# A helical minibinder against an antitoxin toxin-binding domain

The starting design was a 65-residue minibinder that laid two helices against its target, an antitoxin Xre/MbcA/ParS-like toxin-binding domain-containing protein from Asticcacaulis sp. AC466.

Target sequence: MEDLLWPIASHDNLSDEDRAWLNRLPVGQEIVWRDQVLSAPLSKELRALNLCDVEAVNDLPLKDRVKLIRSGMSATDLIALVKRLSPTDVDLTLLHALDLCPSDVVQKAREGKMLDARETEQALGLARLIGTIARQLKVVNPLPNFDAWKWTRTWLVTWHPALDVAPKDYLHNQTGQAVLEGLLTEAFIVP

Starting binder sequence: MNVFAYLYFLFIEFLDENKIENKSEISKRFWELIDKASKKMSPEEILEKFKKAFKNKKFLKLLKQ

In silico complex, binder last:
């Protein structure tokens, strides 16, 4: 049997009601939700940031990243990111790898609430990692069929000797994500 | 450019293209082979050898041993 995508903890699995709500959520229409949900005092550029535009997240100046973390991003934006990265993960178990609770995130989305600072930082960090993969691999290996999202999905669950675990086991905090960023950056930097 | 980093990228694609179930076990075997090859081959020779191997169905059987 193939490795479970995100087998961290079963206690925080989504209820049937939460899963039903997720299935009713419009797919591919995240921008519509942002204008209706966000009332934060962010700049127009930061309010328009699409978390799934991972290269834009990767390009984000550090001071703007701080502003987003302090203000929070919508819980719906994180759900969209996770569903895009792991579309067969109906229980959003990838959130466990980020040290986040799926039911809490879904509840916030249902209530139109923002993620807190830690949740936002974890979401931005994941998007940034995908953006690093997308950017660096275009330069090194410009294959016409390259899919950074699919590659990242496989990479996250595949044991690496430098880590002695799969990369997903480093996603739970910012230090771990920095290790992963370093691993990816070393791979693609010309000496 | 880091040849082993590029080879790692190709290896992840290989896992995905072949829908490998035991990715971590296969990865451990792959890195064992890389370690052995690095003792007698240059990084460029290793890259070319493994690019050919990824296209060979017998290579997957070797990795599963």
């Amino acid at each position: 049997m193939e490795d479970l995508l995100w087998p961290i903890a079963s206690h925080d699995n989504l209820s049937d009601e939460d899963r039903a709500w997720l299935n009713r959520l419009p797919v591919g229409q995240e921008i519509v939700w942002r204008d209706q949900v966000l009332s934060a005092p962010l700049s127009k550029e930061l309010r328009a940031l699409n978390l799934c535009d991972v290269e834009a997240v990767n390009d984000l100046p550090l001071k703007d990243r701080v502003k987003l973390i302090r203000s929070g991003m919508s819980a719906t934006d994180l759900i969209a990111l996770v569903k895009r990265l792991s579309p067969t993960d109906v229980d959003l178990t990838l959130l466990h790898a980020l040290d986040l609770c799926p039911s809490d995130v879904v509840q916030k989305a249902r209530e139109g609430k923002m993620l807190d600072a830690r949740e936002t930082e974890q979401a931005l960090g994941l998007a940034r990692l995908i953006g690093t993969i997308a950017r660096q691999l275009k330069v090194v290996n410009p294959l016409p069929n390259f899919d950074a999202w699919k590659w990242t999905r496989t990479w996250l669950v595949t044991w690496h000797p430098a880590l002695d675990v799969a990369p997903k086991d480093y996603l739970h905090n910012q230090t771990g994500q920095a290790v992963l960023e370093g691993l990816l950056t070393e791979a693609f930097i010309v000496p | 450019m880091n040849v082993f980093a590029y080879l790692y990228f190709l290896f992840i694609e290989f896992l995905d293209e072949n829908k490998i179930e035991n990715k971590s076990e296969i990865s451990k075997r792959f890195w064992e082979l890389i370690d052995k090859a690095s003792k007698k081959m240059s990084p460029e020779e290793i890259l070319e050898k493994f690019k050919k191997a990824f296209k060979n169905k017998k290579f997957l059987k070797l990795l599963k041993q």

All structures and outcomes described here were computed, and none was measured.

The binder's first helix ran from V140 and A187 of the target across W151, T154 and W155, with binder D16 forming a salt bridge to target K150. The second helix lay along the target loop containing T158, W159 and P161.

## 1. M1W

Relative to the starting design, M1W left predicted binding about unchanged. Methionine in the binder's N-terminal loop rested against target V140, and tryptophan did the same. The larger ring found no further partner, and the substitution was not kept.

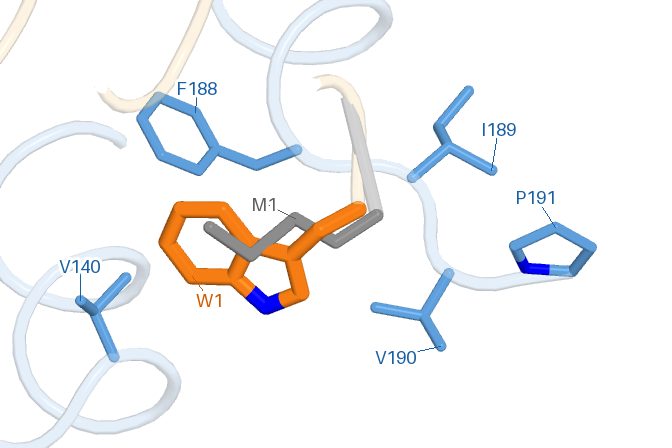
M1W near target V140 and F188 to P191, with the old side chain gray, the new one orange and target residues blue. The close-ups each come from a single predicted structure, whose polar contacts are dashed; the description keeps to bonds found in a majority of the models.

## 2. S24H

S24H was a loss for predicted binding. Serine in the binder's second helix had hydrogen-bonded to the backbone of target W159. Histidine still touched W159 but lacked that bond, and nearby binder S27 lost its own bond to the same residue. The bulkier ring probably disturbed a close polar fit, and serine stayed.

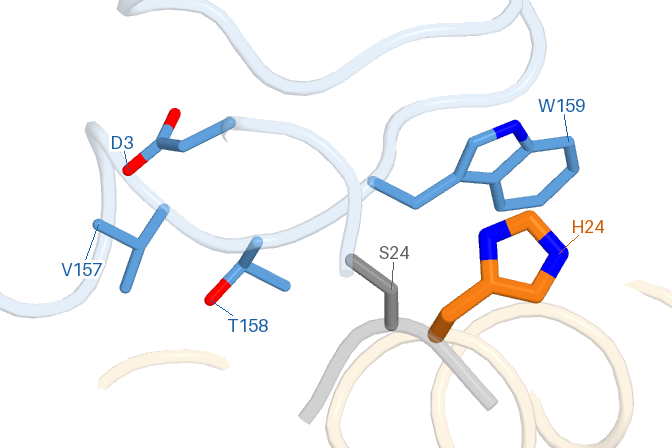
S24H beside target V157, T158 and W159.

## 3. E13I

For the E13I variant, modelled binding improved. Glutamate in the first helix had only grazed target L143, F146 and W151, whereas isoleucine packed against W151. A branched hydrocarbon plausibly suited this nonpolar patch better than a carboxylate, which favors water. This variant became the best design so far.

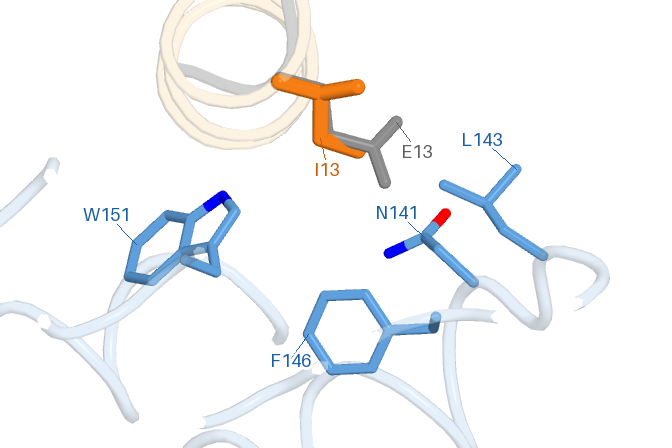
E13I among target N141, L143, F146 and W151.

## 4. E21L+S27W

The predicted effect of E21L+S27W on binding was strongly detrimental. Binder position 21, in the loop between the helices, had no lasting contact with the target as either residue in this comparison. At position 27, tryptophan exchanged serine's hydrogen bond to the target W159 backbone for packing against W159 and P161.

The binder shifted, its S24 lost the bond to W159, and its L15 and K23 left target T154. Crowding by the new ring was a likely cause, although E21L could not be excluded. Neither substitution was retained.

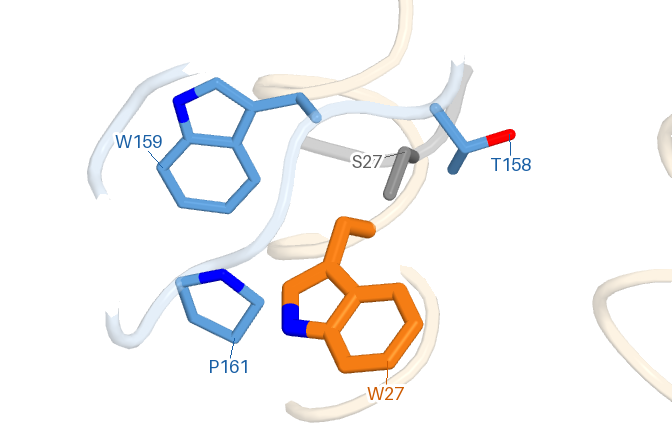
S27W beside target T158, W159 and P161.

## 5. F9A

With F9A, binding was expected to be largely untouched. Phenylalanine in the first helix had packed against target L137, F146 and W151. Alanine touched P142 instead and preserved the backbone hydrogen bond with W151, while binder A5 lost contact with target A187. The contacts did not explain why removing so much packing cost so little. The best design so far kept F9.

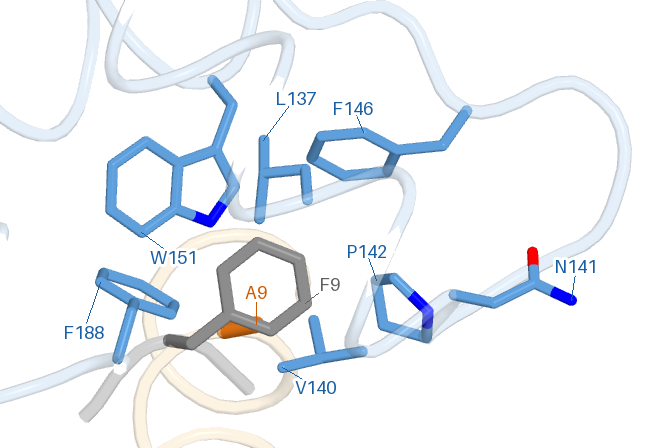
F9A near target L137, P142, F146 and W151.

## 6. N2E+I12T

N2E+I12T probably meant a large loss of affinity. Binder position 2 only brushed the target's C-terminal region, before and after. I12, however, had sat in the middle of the first helix against target W151, T154, W155 and T158, and threonine reached only the first two.

A smaller, more polar side chain in this central site was the likelier cause, though the new charge near target E186 might have contributed. The pair was discarded.

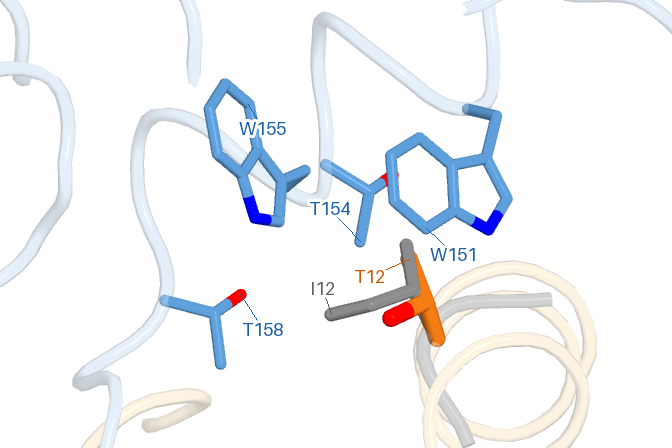
I12T against target W151, T154, W155 and T158.

## 7. M1L

Against the best design so far, M1L left computed binding much the same. Here methionine skimmed target P191 and leucine skimmed V140, while binder K23 picked up a contact with target V157. Together with M1W, this suggested that the first residue was peripheral. Methionine remained.

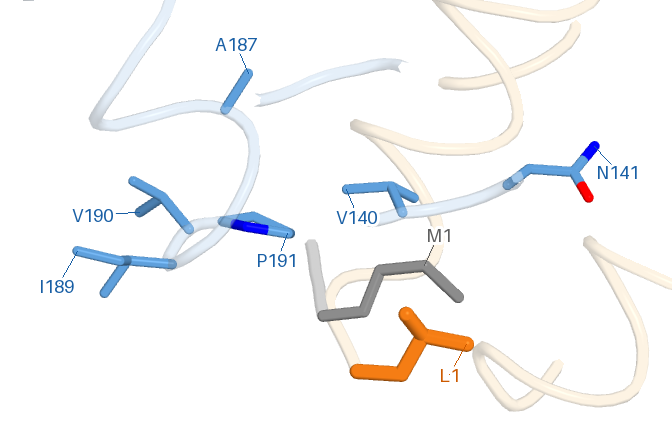
M1L near target V140, A187 and I189 to P191.

## 8. D16N+K23V

D16N+K23V was a gain for predicted binding. Asparagine in the first helix gave up aspartate's salt bridge to target K150 but still packed there. It also hydrogen-bonded to target T154, as aspartate had in the starting model but not in the best design so far. In the second helix, valine packed against target V157 and T158, where lysine had touched T154 and T158. Binder L15 lost contact with T158.

A neutral hydrogen bond and a compact nonpolar contact may have outweighed the ion pair, but neither substitution was tested alone. Both were carried forward.

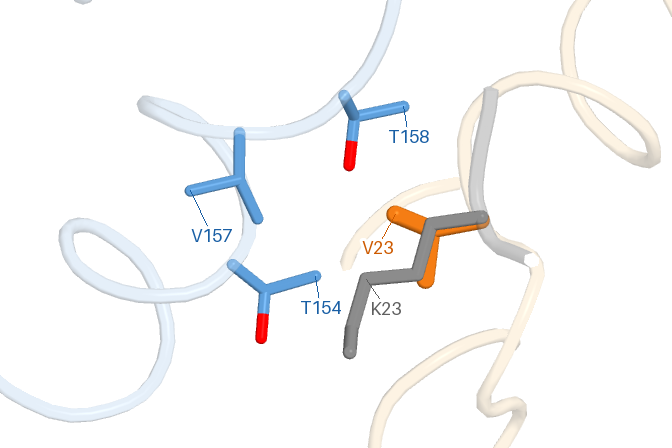
K23V beside target T154, V157 and T158.

## 9. K28F

For the K28F variant, binding probably deteriorated. Lysine in the second helix lay against target W159, and so did phenylalanine, so the contacts left the loss unexplained. Placing an aromatic ring beside a tryptophan was no guarantee of improvement, and lysine was retained.

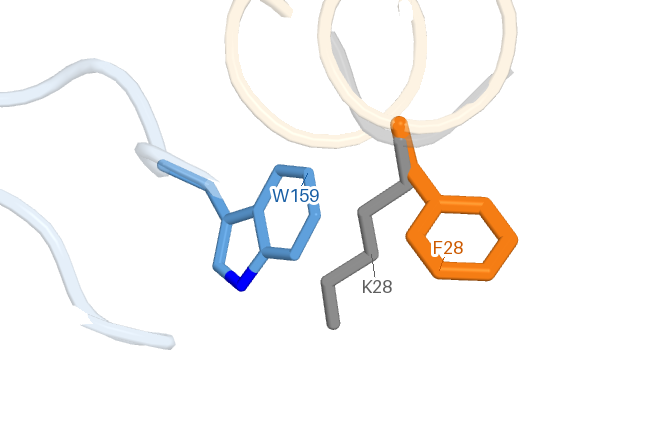
K28F beside target W159.

## 10. N16H

The modelled effect of N16H on binding was severely unfavorable. Histidine kept contact with target K150 and reached F146, but lost both the packing and the hydrogen bond with T154. Binder L15 regained target T158, evidently without making up the difference. Asparagine's small amide seemed better matched to the threonine than the larger ring, and it stayed.

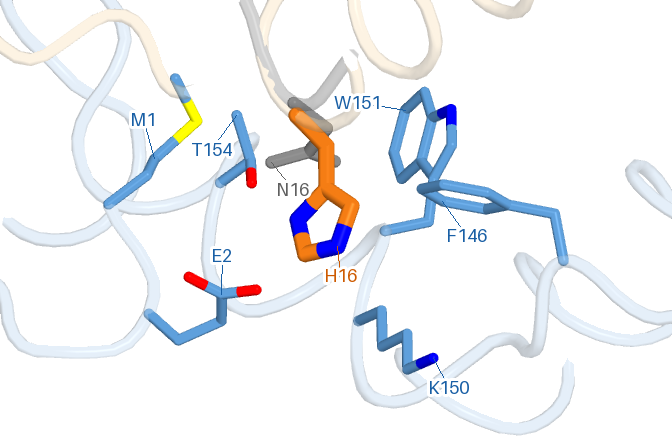
N16H near target F146, K150, W151 and T154.

## 11. L15Q+K28G

With L15Q+K28G, binding was predicted to be badly compromised. Glutamine in the first helix preserved leucine's contact with target T154 and added a hydrogen bond to T158, and binder Y8 gained contacts with target T158 and P161. Glycine at position 28, however, no longer touched target W159, and binder S24 lost its packing there and its bonds to the V157 and W159 backbone.

Glycine tends to destabilize helices and may have loosened the second helix's hold, though the two effects could not be separated. Both substitutions were dropped.

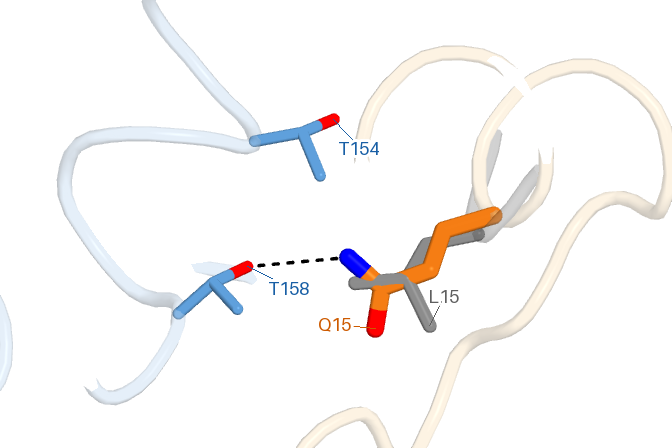
L15Q beside target T154 and T158.

## 12. F9R+S24N

F9R+S24N was expected to lower affinity sharply. Arginine kept phenylalanine's contacts with target L137, W151 and F188, along with the backbone hydrogen bond. Asparagine at position 24 still bonded to the target W159 backbone but lost serine's bond to V157.

Burying a charge among nonpolar residues can be costly even where alanine is tolerated, and the missing bond offered a second explanation. Neither could be singled out, and the variant was set aside.

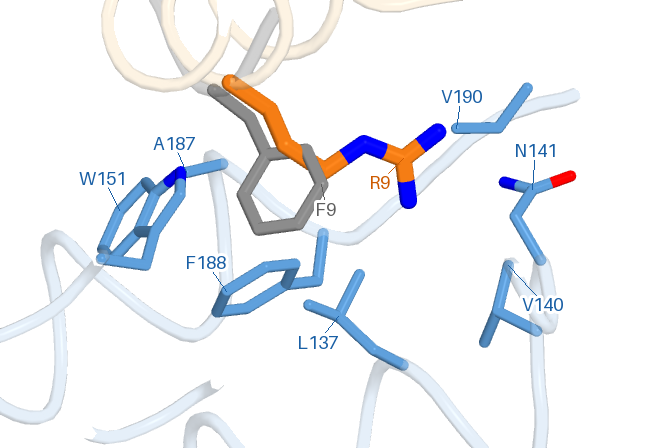
F9R among target L137, V140, W151 and F188.

## 13. Y8Q

Relative to the best design so far, Y8Q improved predicted binding. Glutamine in the first helix packed against target W155 and H160, just as tyrosine had. The new contacts arose elsewhere: binder N2 met target E186, F9 met L184, and L10 met V140. The slimmer side chain may have let the helix settle more closely. Y8Q was carried forward.

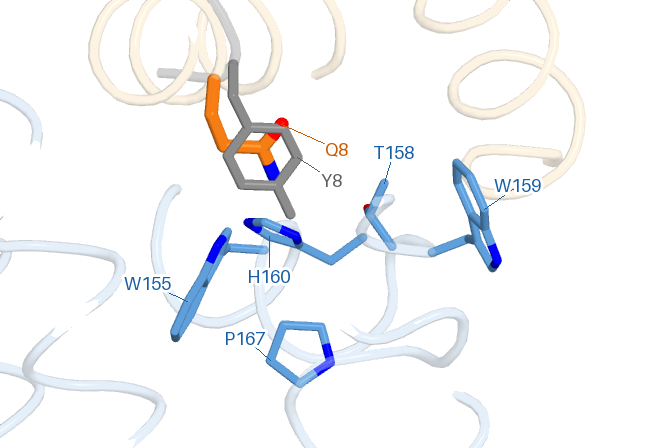
Y8Q near target W155, T158, W159 and H160.

## 14. S24Y

S24Y was roughly neutral for computed binding. Tyrosine gave up serine's hydrogen bonds to the target V157 and W159 backbone, but stayed against W159 and extended to V165 and A166. Binder S27 gained packing with W159, while Q8 lost target H160. The extra reach, which histidine had lacked, possibly offset the missing bonds. Serine was kept.

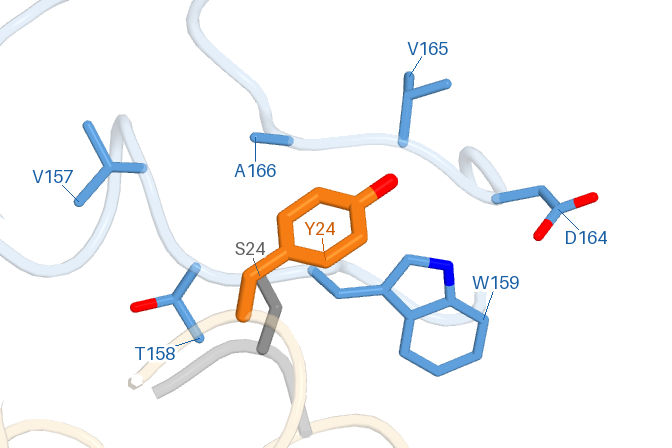
S24Y near target V157, W159, V165 and A166.

## 15. S27G

For the S27G variant, predicted binding deteriorated greatly. Without serine's hydroxyl, the hydrogen bond to the target W159 backbone disappeared, and glycine only grazed T158 and W159. Farther away, binder N2 and A5 lost target E186, and L10 lost V140. The serine appeared to help position the whole binder, although glycine's flexibility might also have mattered. S27 was retained.

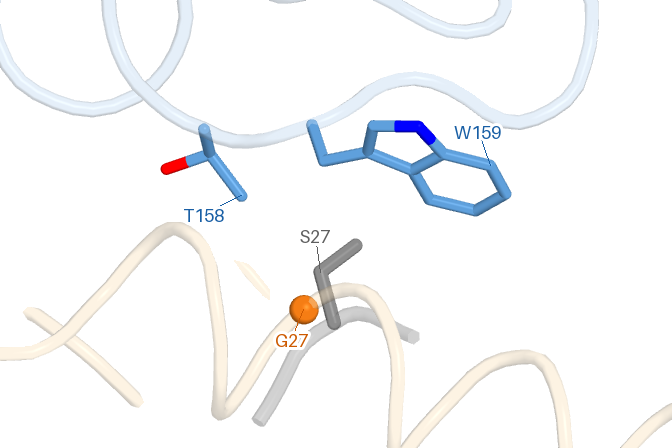
S27G beside target T158 and W159.

## What this target wants from a binder

The best design overall carried Y8Q+E13I+D16N+K23V. Its predicted binding was far better than that of the starting design, and its interface was modelled with confidence.

Final binder sequence: MNVFAYLQFLFIIFLNENKIENVSEISKRFWELIDKASKKMSPEEILEKFKKAFKNKKFLKLLKQ

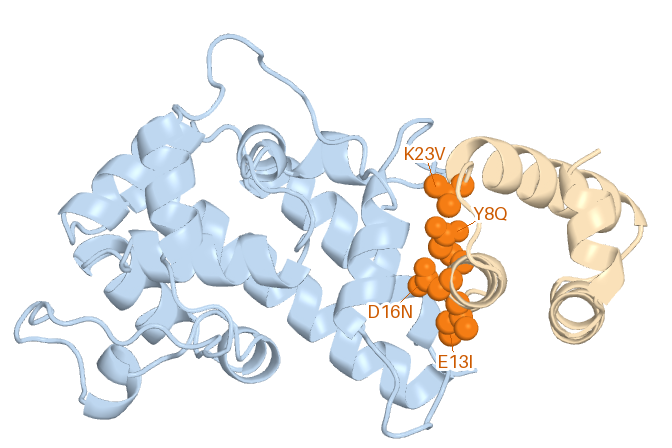
The final complex, with the target pale blue, the binder pale orange and the side chains that differ from the start as orange spheres.

Along the first helix, the predictions favored isoleucine at position 12 against target W151, T154, W155 and T158, and a nonpolar residue at position 13, which finally lay against target N141 and F146. They preferred glutamine to tyrosine at position 8, and asparagine to histidine at position 16, where it bonded to target T154. Binder F9 made broad contacts, yet alanine could replace it, and position 1 mattered little.

Along the second helix, they favored serine at position 27 to bond with the target W159 backbone, and serine at position 24, where tyrosine was an even trade. Valine at position 23, introduced with N16, covered target V157 and T158, while binder K28 and W31 lay against W159.

The predictions argued against histidine at 16 or 24, glycine at 27 and phenylalanine at 28. More tentatively, because these were tried only in pairs, they cautioned against a charge at 9, a smaller polar residue at 12, a large ring at 27 and glycine at 28.